# Reshaping a minibinder against a phage tail assembly protein

The target, a phage tail assembly protein from the Rhizobium/Agrobacterium group, or possibly one domain of it: MPDIDFSDYEPLADGASSADHAGDAAGPRIEALEPTAGERSYVLLAPRRVDGEPLRRITLRALTQQDLDDVANGEIASRRLLLCRLAGLHPDIIRSLIWPDSEAIHQMFIDMLPDFLKD

The starting binder, 75 residues long: MDYFELIKSKDIEIAKEAFRLMREENRKAPKGSERWRELLRELRESIENLSDSKDEDKQFLRMRIKAFFYIILRQ

Computed backbone of the complex, before any changes:
């Protein structure tokens, strides 16, 4: 049996977005000083109109440790729902994208994943 | 308890509960213990068994197992 030594692995994740968990009055108050840090954007080839407002660009925020925890624990039920959470968009909006825009967004999402999640 | 069969359930609530229970049990296990090593080995084998699946649910299950593996390593 191979003896895999993972005790020296030290992940770099920081749970900066966890402060939005309601009801945890005992924990520290945490705010992102640079809320756009690590985000990526893509300009749609075919913009949409969502509830009367133009949507021309989809921006994915950086993953946090809490996002990873939520994937592992089942709070996030699919890759598409994780993508929607990072985009701050309803899943129907993602389903409305033309194929080239959908492919680009999903590729951007894959590229943003931590290395251990990529294969 | 055979968590590895439960995490493969098509019932997402059963699979979700199994991951929660595995996480709770591992918070009590000393890092480097036999129990801890066994869990990591089983998780890695599960990841490898799902490597080539084209099923989106199985691809996501693989991602969940990798995320959990990462969490266990940090304990």
């Amino acid at each position: 049996m191979p003896d895999i030594d993972f005790s020296d692995y030290e992940p770099l994740a920081d749970g900066a977005s966890s402060a939005d968990h309601a009801g945890d009055a005992a924990g520290p108050r945490i705010e992102a000083l640079e809320p756009t840090a690590g985000e990526r954007s893509y300009v749609l080839l075919a913009p949409r109109r969502v509830d009367g407002e133009p949507l021309r660009r989809i921006t994915l925020r950086a993953l946090t440790q809490q996002d990873l925890d939520d994937v592992a624990n089942g709070e996030i039920a699919s890759r598409r729902l994780l993508l929607c959470r990072l985009a701050g968009l309803h899943p129907d909006i993602i389903r409305s994208l033309i194929w080239p825009d959908s492919e680009a967004i999903h590729q951007m999402f894959i590229d943003m994943l931590p290395d251990f999640l990529k294969d | 308890m055979d968590y590895f069969e439960l995490i493969k359930s098509k019932d997402i609530e059963i699979a979700k509960e199994a991951f929660r229970l595995m996480r709770e049990e591992n918070r009590k296990a000393p890092k480097g213990s036999e129990r801890w090593r066994e869990l990591l080995r089983e998780l890695r084998e599960s990841i490898e068994n799902l490597s080539d699946s084209k099923d989106e649910d199985k691809q996501f299950l693989r991602m969940r197992i990798k995320a959990f593996f990462y969490i266990i390593l940090r304990q």

The target's site combines nonpolar helical residues (Leu68, Val71, Ala72, Leu82, Phe116, Leu117) with polar ones (Gln65, Asp69, Asn73, Arg79). Loops contribute Gly74, Ile76, Ala77, Ser78, Leu113 and Asp119. The starting binder meets this surface mainly with helix 4, assisted by helix 2.

All structures and binding effects here are computed, and none has been measured. A script picks the changes, all in the binder, and each mutant is compared with the parent sequence, meaning the best design so far.

## p.Lys16Arg, p.Leu40Phe and p.Arg64Leu

With p.Lys16Arg, p.Leu40Phe and p.Arg64Leu, the mutant ranks far lower, and no reliable complex is modelled. Of the three binder residues, only Arg64 in helix 4 has steady contacts, lying against target Val71 and hydrogen-bonding to its backbone. Leucine's side chain cannot donate that bond, making it the likeliest cause.

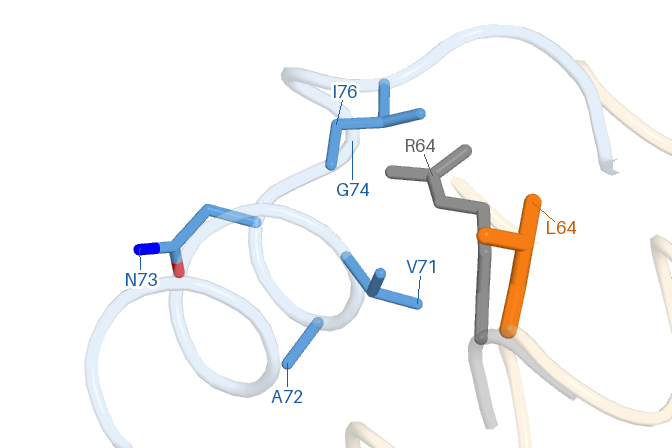
The p.Arg64Leu change near target Val71, Ala72 and Asn73, with the old side chain gray, the new one orange and target residues blue. These views use one predicted model apiece and draw its polar contacts as dashes; only those that persist from model to model count as bonds in the text.

## p.Ala29Leu, p.Pro30Lys and p.Met63Phe

The predicted effect of p.Ala29Leu, p.Pro30Lys and p.Met63Phe is positive, and this mutant becomes the parent sequence. In binder helix 4, Met63 touches target Arg79, Leu113 and Leu117; Phe63 keeps these and adds Val71 and Leu82. The broad ring plausibly fills this largely nonpolar pocket better, although binder Phe60 loses target Val71 and binder Ala67 loses target Ala72. The two loop changes make no steady contact, but their share cannot be separated.

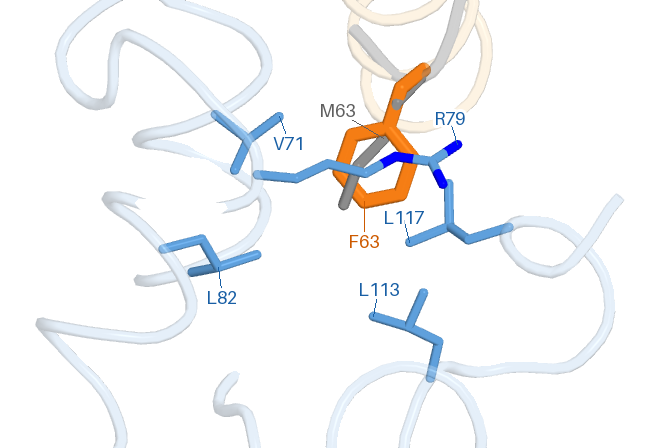
The p.Met63Phe change among target Val71, Arg79, Leu82, Leu113 and Leu117.

## p.Arg23Glu, p.Lys66Arg and p.Ala67Val

Together, p.Arg23Glu, p.Lys66Arg and p.Ala67Val are expected to hurt greatly, leaving no dependable binding mode. In the parent sequence, Arg23 of helix 2 rests on target Asn73. Binder Lys66 hydrogen-bonds to the target's Phe116 backbone, touches Leu117 and forms a salt bridge with Asp119, while binder Ala67 grazes the nonpolar surface. Charge reversal, altered hydrogen-bond geometry or added bulk could each be responsible.

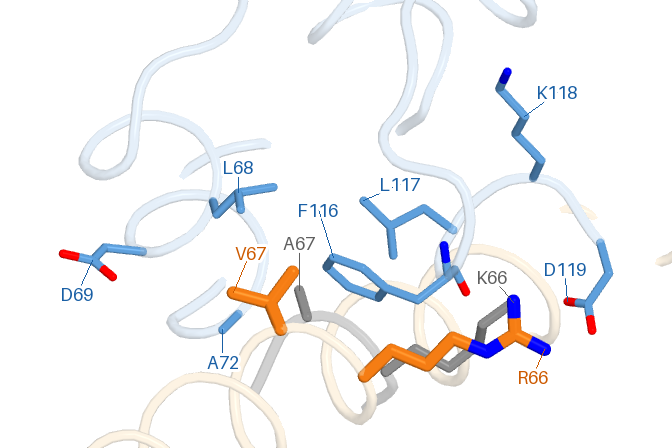
The p.Ala67Val and p.Lys66Arg changes beside target Leu68, Phe116, Leu117 and Asp119.

## p.Phe19Ile, p.Phe63Met and p.Ile71Tyr

The mutant carrying p.Phe19Ile, p.Phe63Met and p.Ile71Tyr is far inferior by the score and cannot be placed with confidence. Binder Phe19, in helix 2, only brushes target Ala72, whereas binder Ile71, in helix 4, sits against target Leu68 and Asp69, where tyrosine may be too large. Removing the Phe63 ring probably costs packing, but the starting binder forms an interface with methionine there.

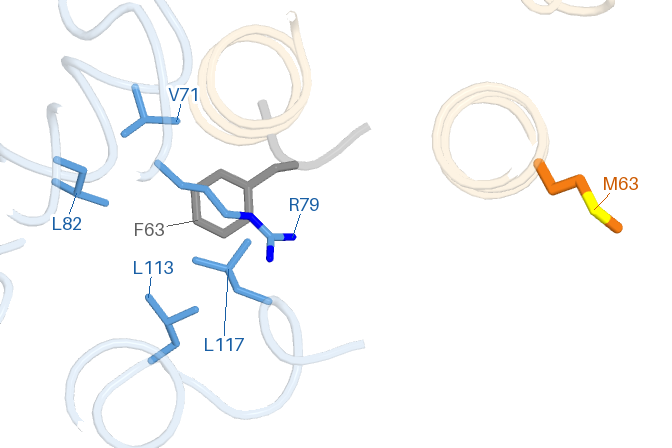
The p.Phe63Met change facing target Val71, Arg79, Leu82, Leu113 and Leu117.

## p.Glu34Lys, p.Glu42Gln and p.Leu73Gln

Combining p.Glu34Lys, p.Glu42Gln and p.Leu73Gln gives a mutant that ranks higher, and all three are carried forward. Two acidic residues leave binder helix 3, and a position in helix 4 becomes polar. None touches the target steadily before or after, so contacts do not explain the gain. A less negative binder might suit this acid-rich target.

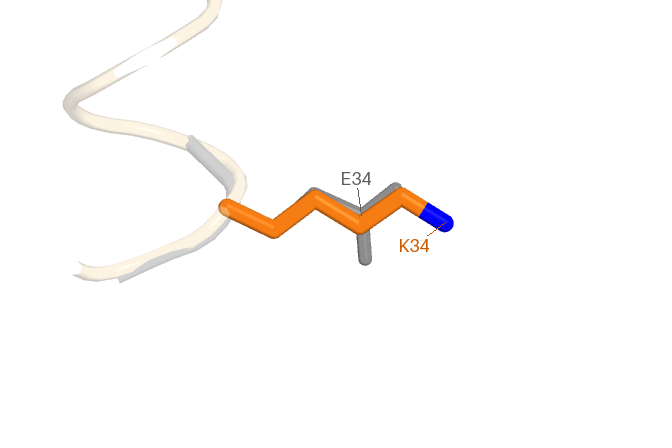
The p.Glu34Lys change, with no target residue close enough to draw.

## p.Arg64Lys and p.Phe68Leu

For p.Arg64Lys with p.Phe68Leu, the predicted effect is strongly negative, and no trustworthy complex emerges. Binder Arg64 now lies against target Val71 and Ala72 and hydrogen-bonds to both backbones; binder Phe68, a helical turn away, covers target Ala72. Lysine keeps the charge but lacks arginine's forked hydrogen-bonding group, and leucine offers less surface than a ring. Either loss could matter.

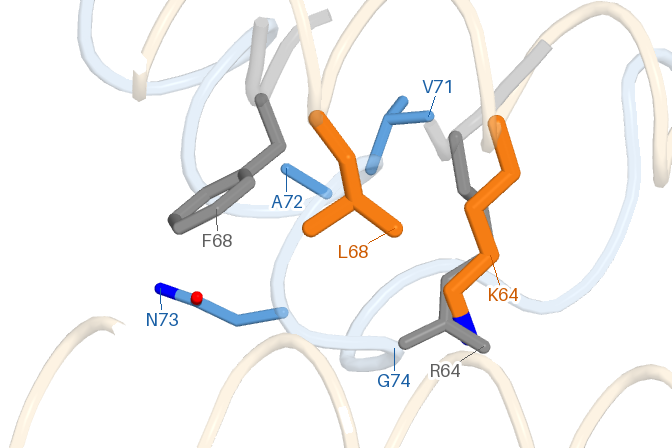
The p.Arg64Lys and p.Phe68Leu changes near target Val71, Ala72 and Asn73.

## p.Phe19Met, p.Phe60Tyr and p.Arg64Glu

The set p.Phe19Met, p.Phe60Tyr and p.Arg64Glu ranks much lower, with its placement unresolved. Binder Phe60, in helix 4, lies along target residues Ile76 to Arg79, where an added hydroxyl may fit poorly. Glutamate at binder position 64 cannot donate hydrogen bonds to backbone carbonyls, a clearer chemical liability. Binder Phe19 has little direct contact to lose.

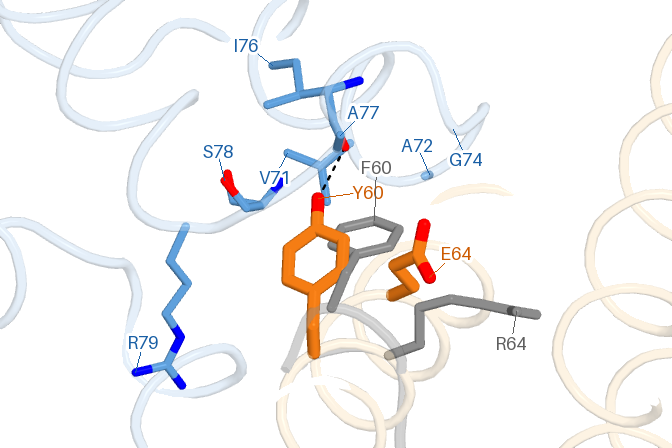
The p.Phe60Tyr and p.Arg64Glu changes beside target Val71, Ala72 and Ile76 to Arg79.

## p.Phe19Arg, p.Phe60His and p.Ile71Ala

Introducing p.Phe19Arg, p.Phe60His and p.Ile71Ala is expected to hurt severely; the binder finds no convincing position. Histidine offers a smaller, more polar ring to the target's Ile76 to Arg79 stretch, and alanine has less reach toward target Leu68 and Asp69. Arginine also puts charge at a previously nonpolar position of binder helix 2.

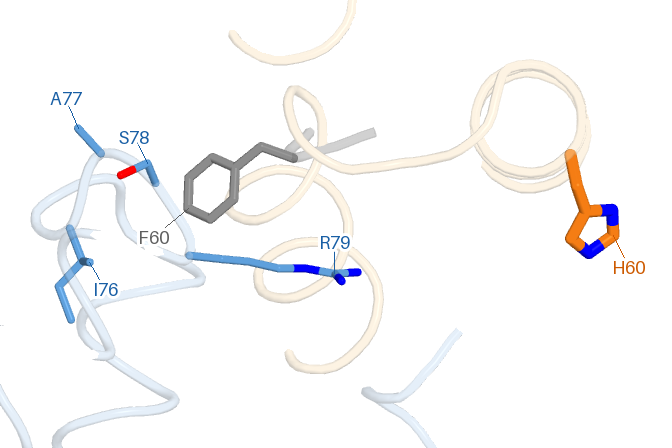
The p.Phe60His change against target Ile76, Ala77, Ser78 and Arg79.

## p.Phe19Leu and p.Ala67Gln

By the score, the p.Phe19Leu and p.Ala67Gln mutant is far inferior, lacking a credible bound arrangement. Binder Ala67 lightly touches target Leu68, Val71, Ala72, Phe116 and Leu117, so a long polar glutamine probably meets cramped, nonpolar surroundings. A role for Phe19 within the binder's own fold cannot be excluded.

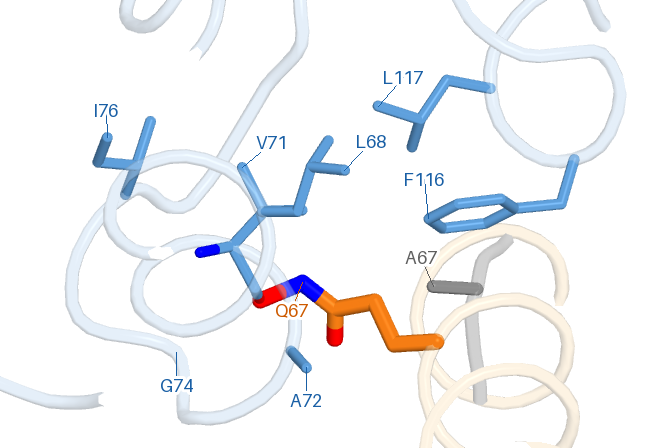
The p.Ala67Gln change amid target Leu68, Val71, Ala72, Phe116 and Leu117.

## p.Phe60Leu, p.Phe63Tyr and p.Arg64His

Making p.Phe60Leu, p.Phe63Tyr and p.Arg64His has a large negative predicted effect, and the docking becomes uncertain. Leucine removes the ring beside the target's Ile76 loop, tyrosine brings a hydroxyl to the pocket lined by target Leu82 and Leu113, and histidine has less reach toward the target's Val71 and Ala72 backbone. Their separate costs are unknown.

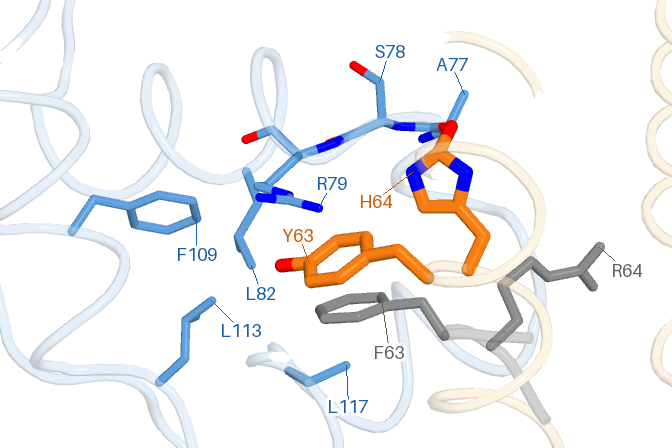
The p.Phe63Tyr and p.Arg64His changes, with target Arg79, Leu82, Phe109, Leu113 and Leu117.

## p.Ser46Ala and p.Phe69Leu

The pair p.Ser46Ala and p.Phe69Leu is expected to help, and it enters the parent sequence. Neither position, in binder helices 3 and 4 respectively, contacts the target steadily. Binder Arg64 even stops packing against target Ala72, though its hydrogen bonds remain. Contacts leave the gain unexplained; alanine and leucine both favor helices and may steady the fold.

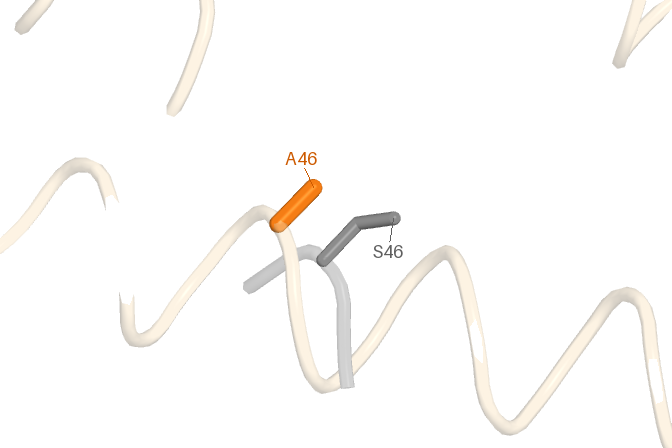
The p.Ser46Ala change, with no target residue within drawing range.

## p.Phe60Leu, p.Lys66Asn and p.Ala67Leu

With p.Phe60Leu, p.Lys66Asn and p.Ala67Leu, the design ranks far lower and yields no reliable complex. Binder position 60 again loses its ring. Asparagine may be too short to reproduce binder Lys66's bond to the target's Phe116 backbone, and leucine may crowd the spot where binder Ala67 now meets target Leu68.

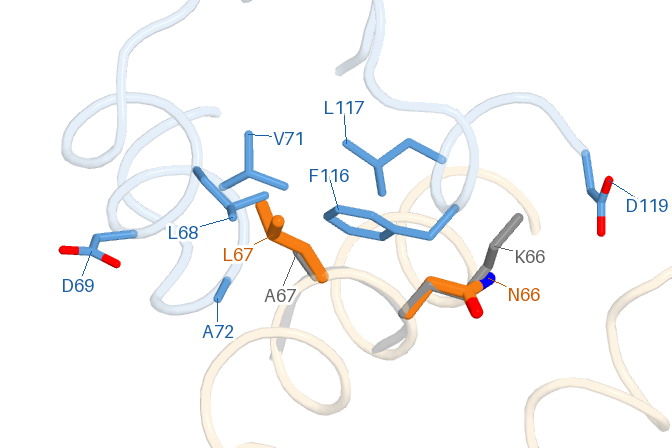
The p.Ala67Leu and p.Lys66Asn changes near target Leu68, Ala72, Phe116 and Leu117.

## p.Asp2Asn, p.Arg44Glu and p.Arg74His

The predicted effect of p.Asp2Asn, p.Arg44Glu and p.Arg74His is roughly neutral, so the parent sequence stays. These positions, in the binder's opening loop, helix 3 and helix 4, have no steady target partners. Elsewhere, binder Met1 and Leu21 gain contacts with target Tyr9 and Pro11 respectively, while binder Tyr70 loses target Leu68. The binder's charge becomes more negative without evident cost, which weakens a simple charge explanation for the earlier gain.

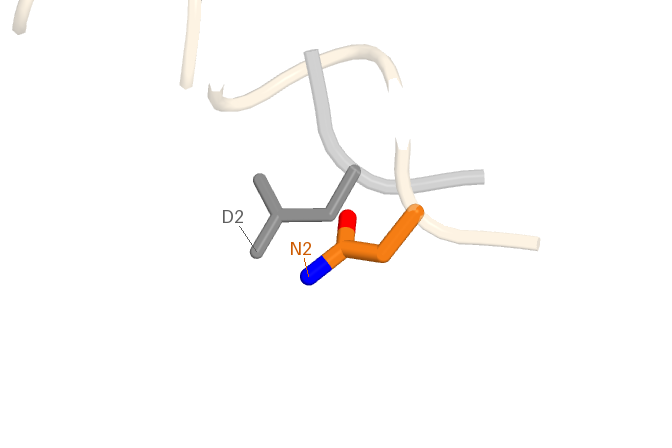
The p.Asp2Asn change, with no target residue near enough to appear.

## p.Arg23Ile, p.Phe60Asn and p.Lys66Ser

Jointly, p.Arg23Ile, p.Phe60Asn and p.Lys66Ser are expected to hurt substantially. Binder Ile23 loses arginine's hydrogen bond to the target's Asn73 backbone, Asn60 retains only target Ser78, and Ser66 merely skims target Phe116 and Leu117. The binder shifts, and its Phe63 leaves target Leu113. New contacts, including a salt bridge from binder Glu56 to target Arg80, apparently do not compensate.

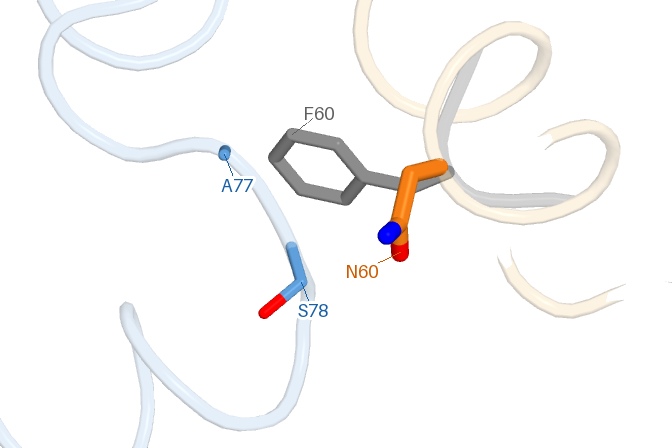
The p.Phe60Asn change beside target Ala77 and Ser78.

## p.Asp52Ser, p.Ala67Val and p.Ile71Asn

The mutant with p.Asp52Ser, p.Ala67Val and p.Ile71Asn is inferior by the score. Binder Val67 reaches target Ala72 and Leu117 as well as Leu68, and binder Asn71 trades isoleucine's packing for hydrogen bonds to target Gln65 and Asp69. Loop residue 52 makes no steady contact. Binder Phe60 gains target Val71, but binder Phe68 and Tyr70 lose target Ala72 and Leu68 respectively. The new hydrogen bonds may not repay the lost nonpolar packing, since they must compete with water.

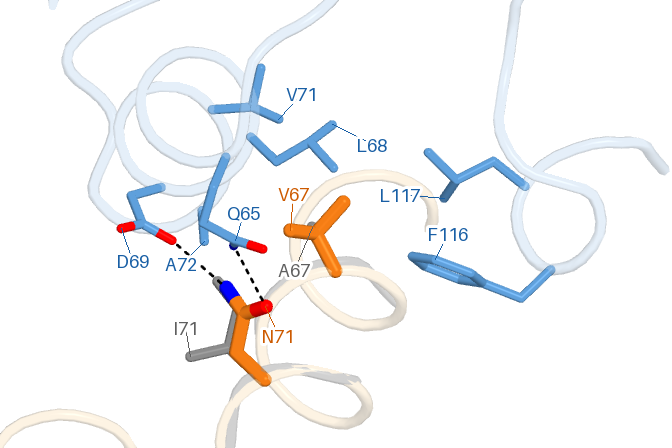
The p.Ala67Val and p.Ile71Asn changes near target Gln65, Leu68, Asp69, Ala72 and Leu117.

## p.Ala15Leu and p.Phe63Leu

After p.Ala15Leu and p.Phe63Leu, the design ranks much lower. Binder Leu63 keeps only target Leu117, losing Val71, Arg79, Leu82 and Leu113. This suggests that the pocket needs reach and shape as well as hydrophobicity. Position 15, in binder helix 2, has no steady target contact either way, though its added bulk could disturb the fold.

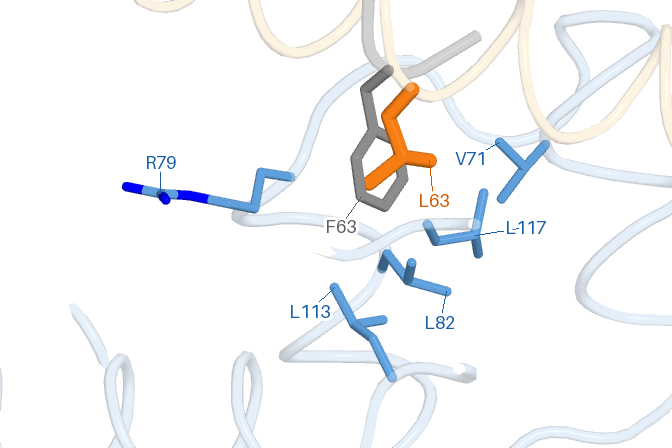
The p.Phe63Leu change among target Val71, Arg79, Leu82, Leu113 and Leu117.

## p.Phe19Trp, p.Arg62His and p.Arg64Ser

For p.Phe19Trp, p.Arg62His and p.Arg64Ser, the predicted effect is sharply negative. In binder helix 4, His62 loses arginine's hydrogen bond to the target's Asp119 backbone, and Ser64 loses those to target Val71 and Ala72, probably because both are too short. Binder Trp19, like phenylalanine, only grazes target Ala72. The binder moves, and its Phe63 parts from target Arg79.

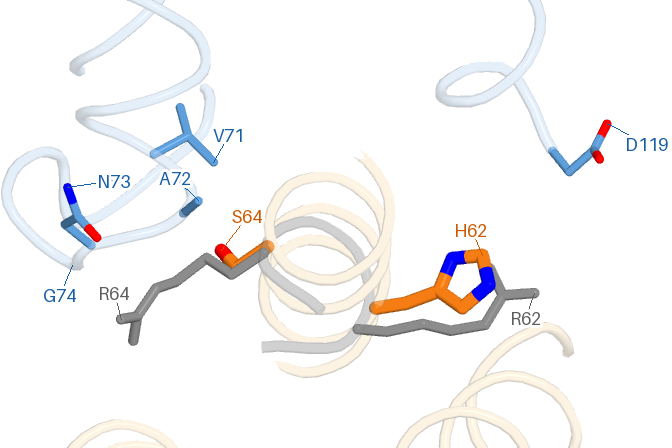
The p.Arg64Ser and p.Arg62His changes near target Val71, Ala72 and Asp119.

## What the target wants from a binder

The best design overall is the parent sequence established by p.Ser46Ala and p.Phe69Leu: MDYFELIKSKDIEIAKEAFRLMREENRKLKKGSKRWRELLRQLREAIENLSDSKDEDKQFLRFRIKAFLYIIQRQ

It also carries p.Ala29Leu, p.Pro30Lys, p.Glu34Lys, p.Glu42Gln, p.Met63Phe and p.Leu73Gln. It ranks far higher than the starting binder, and its interface is predicted with confidence.

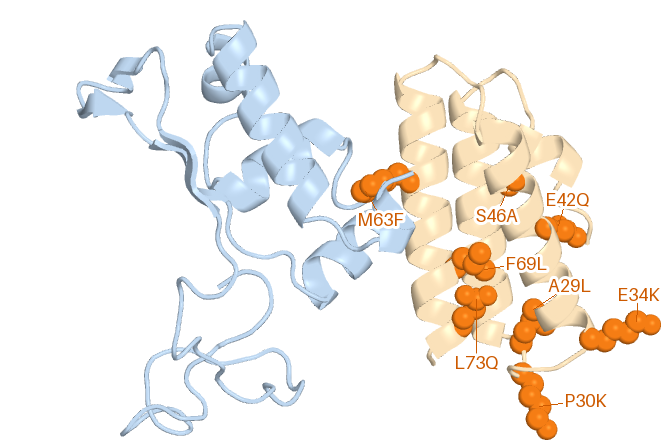
The final complex, with the target pale blue, the binder pale orange and side chains that differ from the start as orange spheres.

The predictions favor a nonpolar face on binder helix 4. Phe63 occupies the target pocket formed by Val71, Arg79, Leu82, Leu113 and Leu117, and Phe60 follows the target's Ile76 to Arg79 stretch. Small Ala67, Tyr70 and Ile71 gather around target Leu68, with Tyr70 also reaching target Phe116 and Phe68 covering target Ala72.

They also favor long, basic binder side chains that hydrogen-bond to the target's backbone: Arg23 to Asn73, Arg62 to Asp119, Arg64 to Val71 and Ala72, and Lys66 to Phe116.

Because changes always come in groups, advice on single positions is inferred. The predictions argue against smaller or more polar residues at binder positions 60 and 63, added bulk at 67, and replacing Phe19, Ile71 or the backbone-bonding basic residues, even with another positive side chain.